The target is a coenzyme Q-binding protein COQ10 START domain-containing protein, with this sequence: MKRYFEHHVPHLPDRMFALVADLEAYPRFIPNCKAMSVRGENGSPNVRYAKMTLSFGPVTQAYTSKVTLDPAARTISAKATDGPFAYLDSVWSFEPEGMGTRIRFEIDFKISNPLIAAVAEPAFAAKQQEILDAFVEEADRRYGD

The starting design was a 63-residue minibinder: SRDERDVEAFFDLLGRKARERSGELFEEHLRLREAYEGWSPERKRRFAPIARFFKALVEEVEQ

Computed backbone of the complex, before any changes:
């Protein structure tokens, strides 16, 4: 299932890239993100392995993603390496627009079990809009007046 | 066990949501529920946290 989101923010593209790349900060503002554990990759300074712990009340689940930062293109991509998904791939991009940024977020994911997918994929997709909104709010908090 | 209760609760959610979609999906939920009973203890153990996660996700979005 593919979902595409975009939004204009009055903040510079490099600032928005830096915000989304600030993976260790996610538990402070990303909905349902209880914890984030990040490791680098030797010899690959733009690669991170990020283990996110999600919570829904007392229920927790973690998954790890390989995150690739591309400062020149102003993109951040992630591919899940484990977890309950057959695949979970995402790309953020930050394009100059006026005096601010057009944020674009694309996510492509699949739940392995077809019955579970029919029920849960729409719910997971709906959650992604809340995540975009959280980044916009945090950007306004960090960079707004 | 706790795992069995949590998985049963997940199947109940799947059944309700599947019925809202189609009778065919509801019948598939019944087949999955029956298949689960035949799984190895290890396969059942690996499934329980997945069932808890997707149940909680679906329920939170419905709020």
């Amino acid at each position: 299932m593919k979902r595409y989101f975009e939004h204009h923010v009055p903040h510079l593209p490099d600032r928005m890239f830096a915000l989304v790349a600030d993976l260790e900060a996610y538990p402070r503002f990303i909905p349902n993100c209880k914890a984030m554990s990040v490791r680098g990759e030797n010899g690959s300074p733009n690669v991170r392995y990020a283990k996110m712990t999600l919570s829904f009340g007392p229920v927790t689940q973690a998954y790890t993603s390989k995150v690739t930062l591309d400062p020149a293109a102003r993109t951040i991509s992630a591919k899940a390496t484990d977890g309950p998904f057959a695949y979970l791939d995402s790309v953020w991009s930050f394009e100059p627009e006026g005096m601010g940024t057009r944020i674009r977020f694309e996510i492509d994911f699949k739940i392995s079990n077809p019955l579970i997918a029919a029920v849960a994929e729409p719910a997971f997709a709906a959650k992604q809009q809340e995540i975009l909104d959280a980044f916009v709010e945090e950007a306004d908090r960090r960079y707004g007046d | 066990s706790r795992d069995e209760r949590d998985v049963e609760a997940f199947f109940d959610l799947l059944g309700r949501k599947a019925r809202e979609r189609s009778g065919e999906l509801f019948e598939e939920h019944l087949r999955l529920r029956e298949a689960y009973e035949g799984w190895s203890p290890e396969r059942k153990r690996r499934f329980a946290p997945i069932a808890r996660f997707f149940k909680a996700l679906v329920e939170e979005v419905e709020q």

The site was mostly hydrophobic. A helical stretch of the target supplied L115, I116, A118, V119, A120, A123, F124 and K127. Beside it lay the strand residues L54, F56, V59 and Q61, and the loop residues N32, P84, F85 and I111.

The binder's third helix made most of the contacts, laying F53, F54 and L57 into this surface, while its first two helices covered the target's L115 to V119. All structures and outcomes here are computed predictions, and none has been tested by experiment.

Each variant was built on the best design so far, called the reference, and compared with it. Substitutions always refer to the binder.

The first variant modeled was L57F, in the third helix, and it appeared to impair binding. Leucine had rested against the target's F56, A123 and F124. Phenylalanine kept those neighbors and reached K127, but the binder's F54 shifted from P84 and A120 toward F124, and its H29 left L115. The larger ring may have unsettled a surface that leucine already fitted.

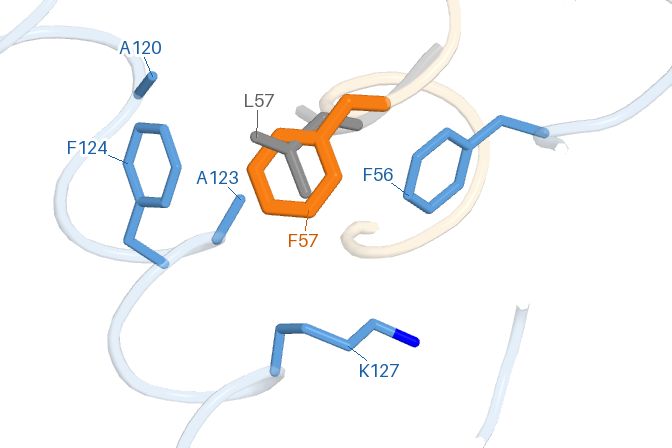
L57F beside the target's F56, A120, A123, F124 and K127, with the old side chain in gray, the new one in orange and target residues in blue. Here and below, any dashes link polar atoms that lie close in one sampled model; the text follows the consensus of the predictions, so the two can differ.

P49R, earlier in the same helix, was predicted to make binding stronger. Proline and arginine both only grazed the target's Q61, and the neighboring binder residue I50 lost its contact with P84, so the contacts do not explain the gain. One possibility is that the helix benefited from a residue able to donate a backbone hydrogen bond, which proline cannot do. The P49R design became the reference.

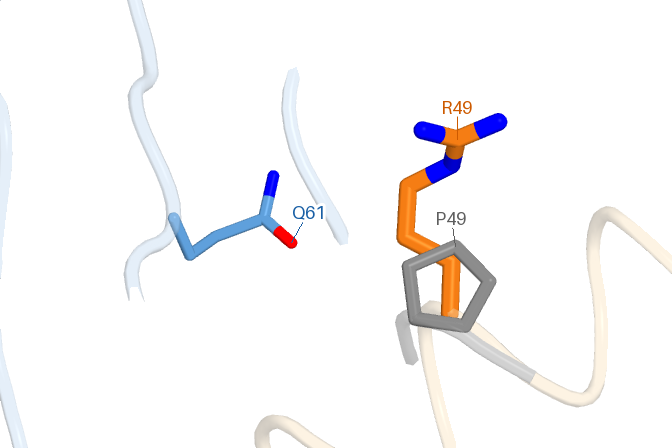
P49R beside the target's Q61.

With F54I and E60R together, predicted affinity fell. The binder's F54 had spanned the target's P84, F85, I111, I116 and A120, whereas the shorter isoleucine reached only I116 and A120. Its neighbor F53 also came away from P84 and F85.

At position 60, glutamate had formed a salt bridge with the target's K127. Arginine found a new partner in E130 but brought its positive charge close to that lysine. Either the thinner packing or the repulsion could have been responsible, and the reference was kept.

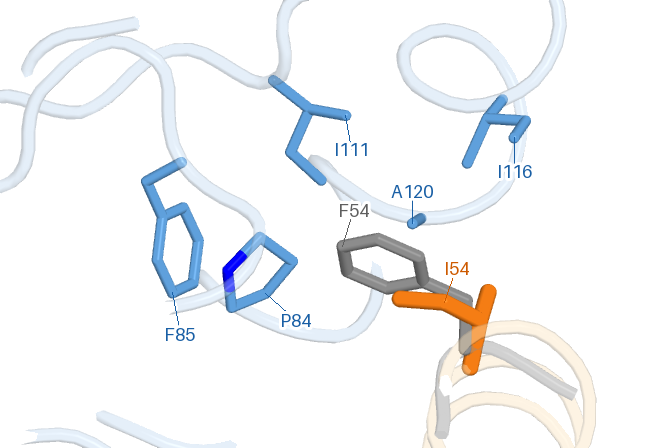
F54I with the target's P84, F85, I111, I116 and A120.

F53M rendered the binder less potent in the model. This third-helix phenylalanine had bridged the target's strand residues L54, F56 and Q61 and its loop residues P84 and F85. Methionine held on to F56, Q61 and P84 but missed L54 and F85. It is hydrophobic too, but a slim, flexible chain probably could not fill the space as a flat ring did.

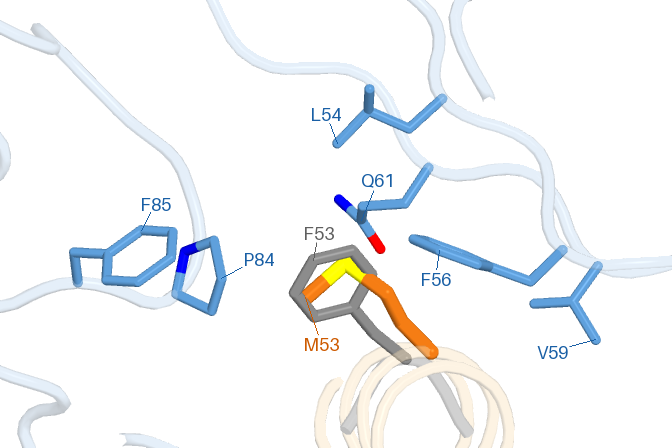
F53M among the target's L54, F56, V59, Q61, P84 and F85.

Modeled as a pair, F10L and A56M appeared to leave binding about the same. In the first helix, leucine gave up the steady contact that F10 had made with the target's I116. In the third, methionine lay against the target's F56 and V59, just as alanine had. Nearby, the binder's I50 and R52 picked up P84 and V59, while F53 lost P84 and F85. Both substitutions could have been harmless, or their effects could have canceled. Neither was carried forward.

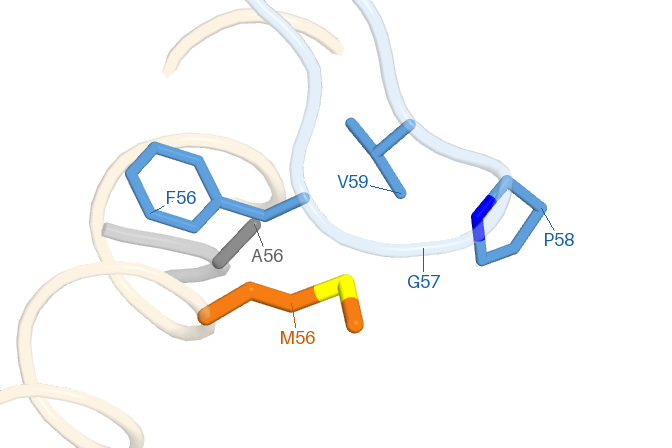
A56M next to the target's F56, G57, P58 and V59.

On the next prediction, V58I with V61A made little difference to binding. Both sat near the end of the third helix. Isoleucine covered the target's V119 and A120 as valine had, and alanine at position 61 kept A123 while letting go of K127. This end of the helix seemed to tolerate modest changes in size, at least in combination. The reference retained both valines.

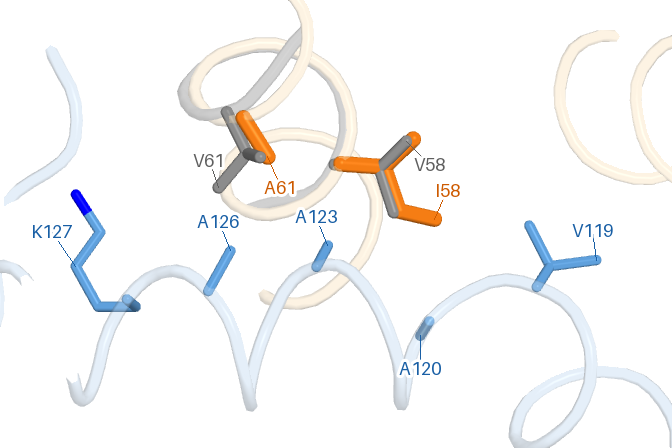
V58I and V61A along the target's V119, A120, A123, A126 and K127.

As a result of I50L, computed affinity was neither clearly gained nor lost. In the reference, this third-helix isoleucine had no consistent partner on the target. Leucine, the same size but branched farther from the backbone, reached the target's P84. That added touch was apparently worth little, and it was not adopted.

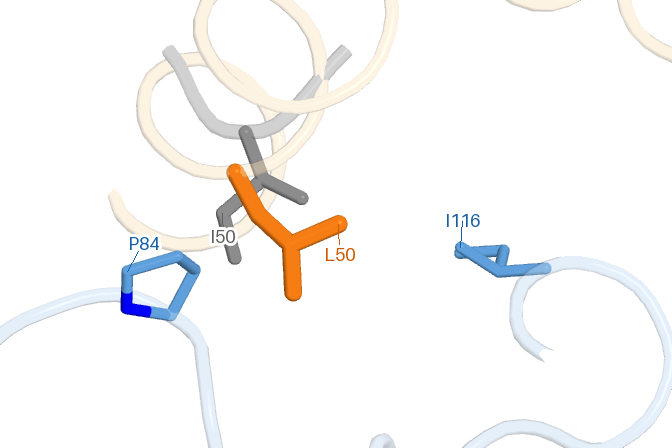
I50L near the target's P84 and I116.

Combining F47Y with E60N left the binder less potent, according to the prediction. Tyrosine at position 47, in the third helix, still lay against the target's I116. Asparagine at position 60 stayed against F56 but replaced the salt bridge to K127 with a hydrogen bond. Other contacts shuffled too: the binder's L13, E28 and I50 gained partners, while L14 lost I116, H29 lost L115 and F53 lost P84.

Both variants that removed E60 had now fared worse, which suggested that a negative charge suited the spot opposite K127. Each carried a second substitution, however, so the case remained open.

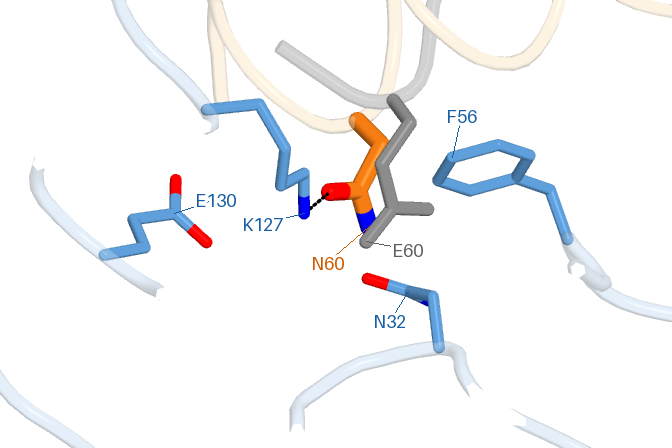
E60N with the target's N32, F56, K127 and E130.

When F53L was modeled, it appeared to weaken binding. Leucine kept the target's F56 and Q61 but lost L54, P84 and F85, and farther along the helix the binder's V58 slipped off V119. As with methionine, a smaller, nonaromatic side chain seemed unable to join the target's strand residues to the neighboring loop.

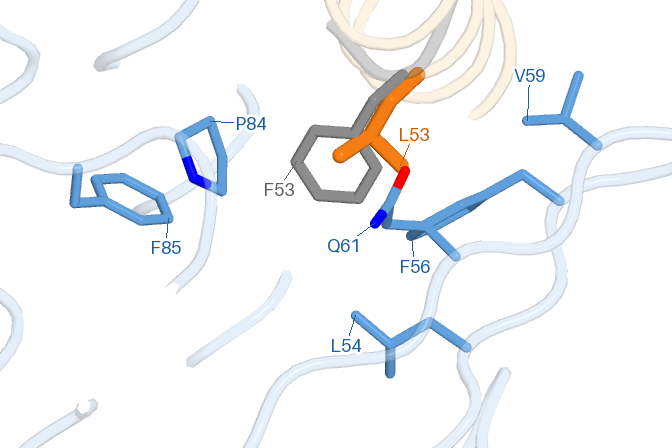
F53L among the target's L54, F56, V59, Q61, P84 and F85.

F53W, at the same position, was expected to make binding weaker. Tryptophan preserved all of phenylalanine's partners and added the target's V59 and T60, so lost contacts cannot account for the result. The larger ring system may have fitted awkwardly. With two smaller residues and a larger one all faring worse, the position seemed to favor the particular size and shape of phenylalanine, which stayed.

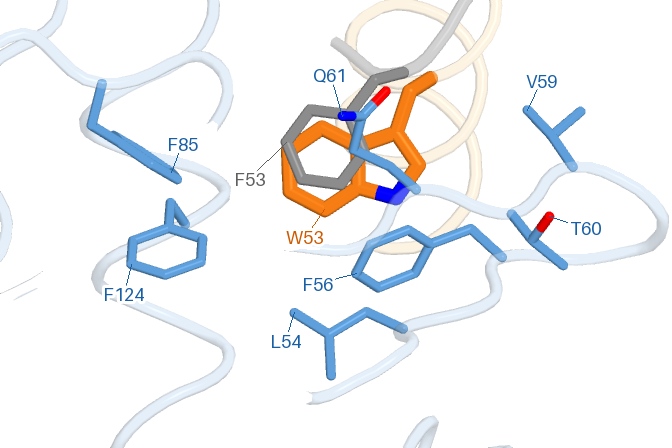
F53W among the target's L54, F56, V59, T60, Q61, F85 and F124.

With R21I, in the first helix, the binder gained predicted affinity. Arginine had donated a hydrogen bond to the backbone of the target's A118, and isoleucine made a nonpolar contact with that residue instead. Elsewhere, the binder's R52 met V59 and its F53 lost F85.

A hydrogen bond from a long, flexible side chain can be worth little when water competes for it, so a compact hydrophobic residue may have been a better match for this greasy helix. R21I joined P49R in the new reference.

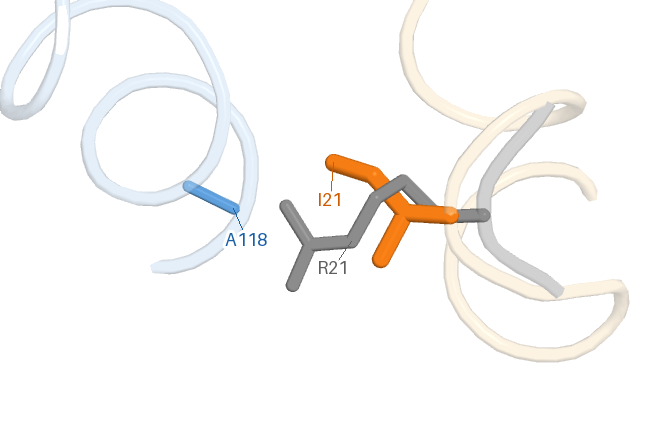
R21I beside the target's A118.

I50E made the binder neither more nor less potent in the calculation. Isoleucine had no steady contact here, and glutamate merely brushed the target's P84. Tolerance of both leucine and a charged residue suggested that position 50 lay at the rim of the interface, where a side chain could remain in water. The reference did not change.

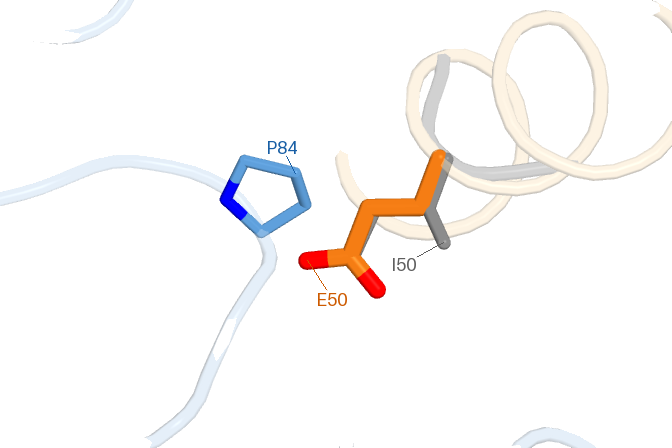
I50E near the target's P84.

Next to be modeled were H29Y and I50E together, which appeared to enhance binding. In the second helix, tyrosine lay against the target's L115 as histidine had, and E50 now rested on P84. The binder's L32 and F47 gained contact with I116, while I21 left A118 and R52 left V59.

Because I50E alone had made little difference to the same reference, H29Y was the likelier source of the gain, though the two may have acted jointly. Tyrosine's larger ring may have covered L115 better and helped seat the surrounding residues. Both substitutions entered the reference.

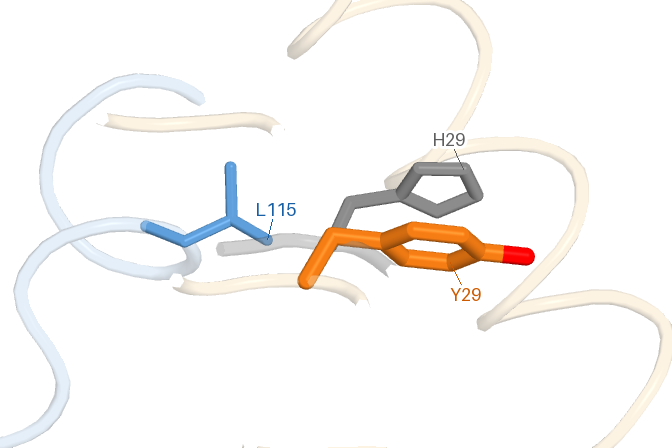
H29Y beside the target's L115.

F53L combined with F54D was predicted to make binding far weaker. The two phenylalanines had covered the middle of the site, from the target's L54 and F56 across P84 and F85 to I116 and A120. Without them, the binder could not be placed reliably, so no new contacts can be described. F53L had already been unfavorable alone, and aspartate probably compounded the damage by putting a charge against a nonpolar surface.

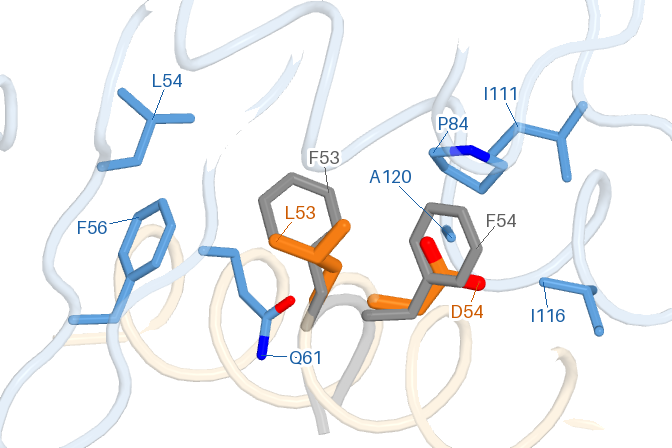
F53L and F54D with the target's L54, F56, Q61, P84, I111, I116 and A120.

As a result of F10L on its own, a great deal of predicted affinity was lost. Phenylalanine had reached from the first helix to the target's I116, which leucine scarcely met. The binder's L32 also lost I116, F53 lost P84 and A56 lost V59, although L25 and L57 picked up A118 and K127.

The same substitution had been tolerated alongside A56M in an earlier reference. Methionine may have compensated then, or the later design may have relied more on F10. The comparison could not separate these explanations, and F10 was kept.

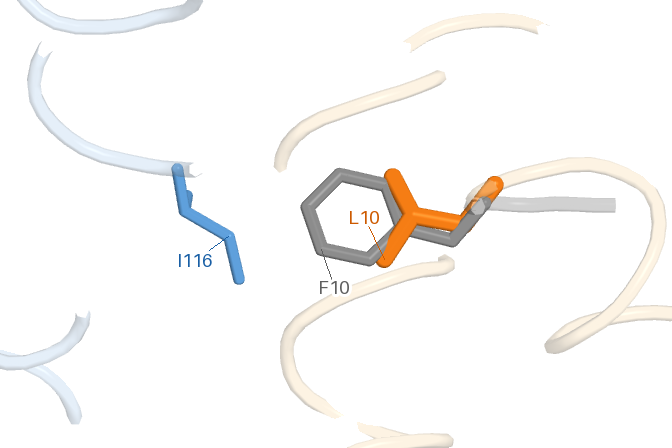
F10L beside the target's I116.

F54Y left the binder about as potent as before in the model. Tyrosine retained the target's P84, I111, I116 and A120, lost F85, and formed a hydrogen bond to the backbone of P84. Keeping the ring apparently preserved most of the packing, while the hydroxyl brought no clear net benefit. Phenylalanine remained in the reference.

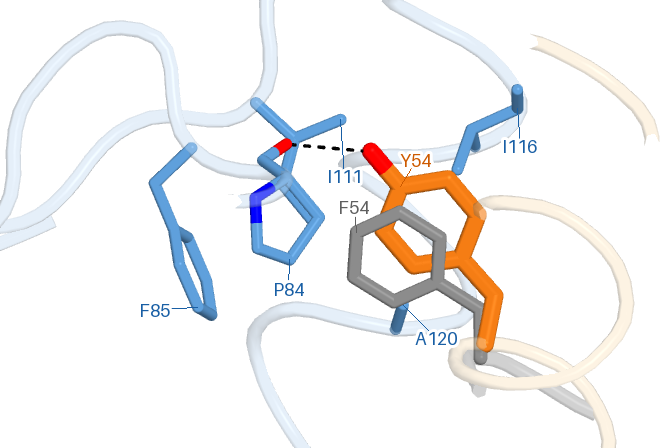
F54Y with the target's P84, F85, I111, I116 and A120.

The best design overall carried R21I, H29Y, P49R and I50E. It was predicted to bind far better than the starting design, with a confidently modeled interface: SRDERDVEAFFDLLGRKAREISGELFEEYLRLREAYEGWSPERKRRFAREARFFKALVEEVEQ

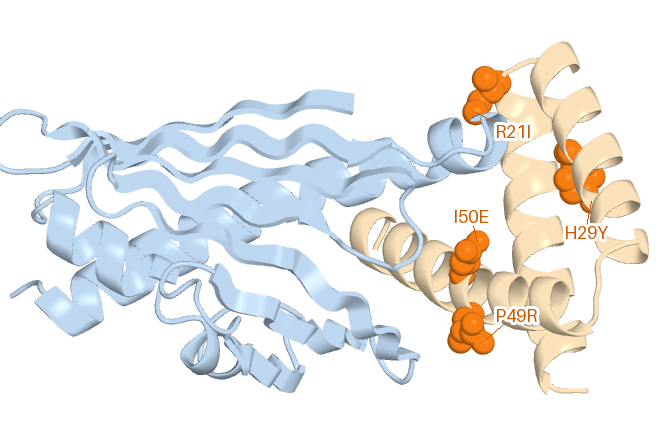
The whole final complex, with the target in pale blue, the binder in pale orange and the side chains that differ from the start as orange spheres.

For this target, the predictions favor a hydrophobic core on the binder's third helix: phenylalanine at 53 between the target's strands and its P84 and F85, phenylalanine or tyrosine at 54 between P84 and I116, and leucine at 57 against F56, A123 and F124. Glutamate at 60, opposite K127, looks worth keeping, though it was never changed alone.

Around that core, they favor phenylalanine at 10 against the target's I116 and probably tyrosine at 29 against L115. They also prefer isoleucine to arginine at 21 and arginine to proline at 49, although neither made a steady target contact in the final design. Position 50 accepts either a hydrophobic or an acidic residue, and 56, 58 and 61 tolerated size changes in the pairs tried.

The models argue against shrinking or enlarging F53, enlarging L57 and shortening F10 on its own, and probably against a small or charged residue at 54. Extra contacts alone were a poor guide, and the predicted gains came from the edges of the interface with the core left intact.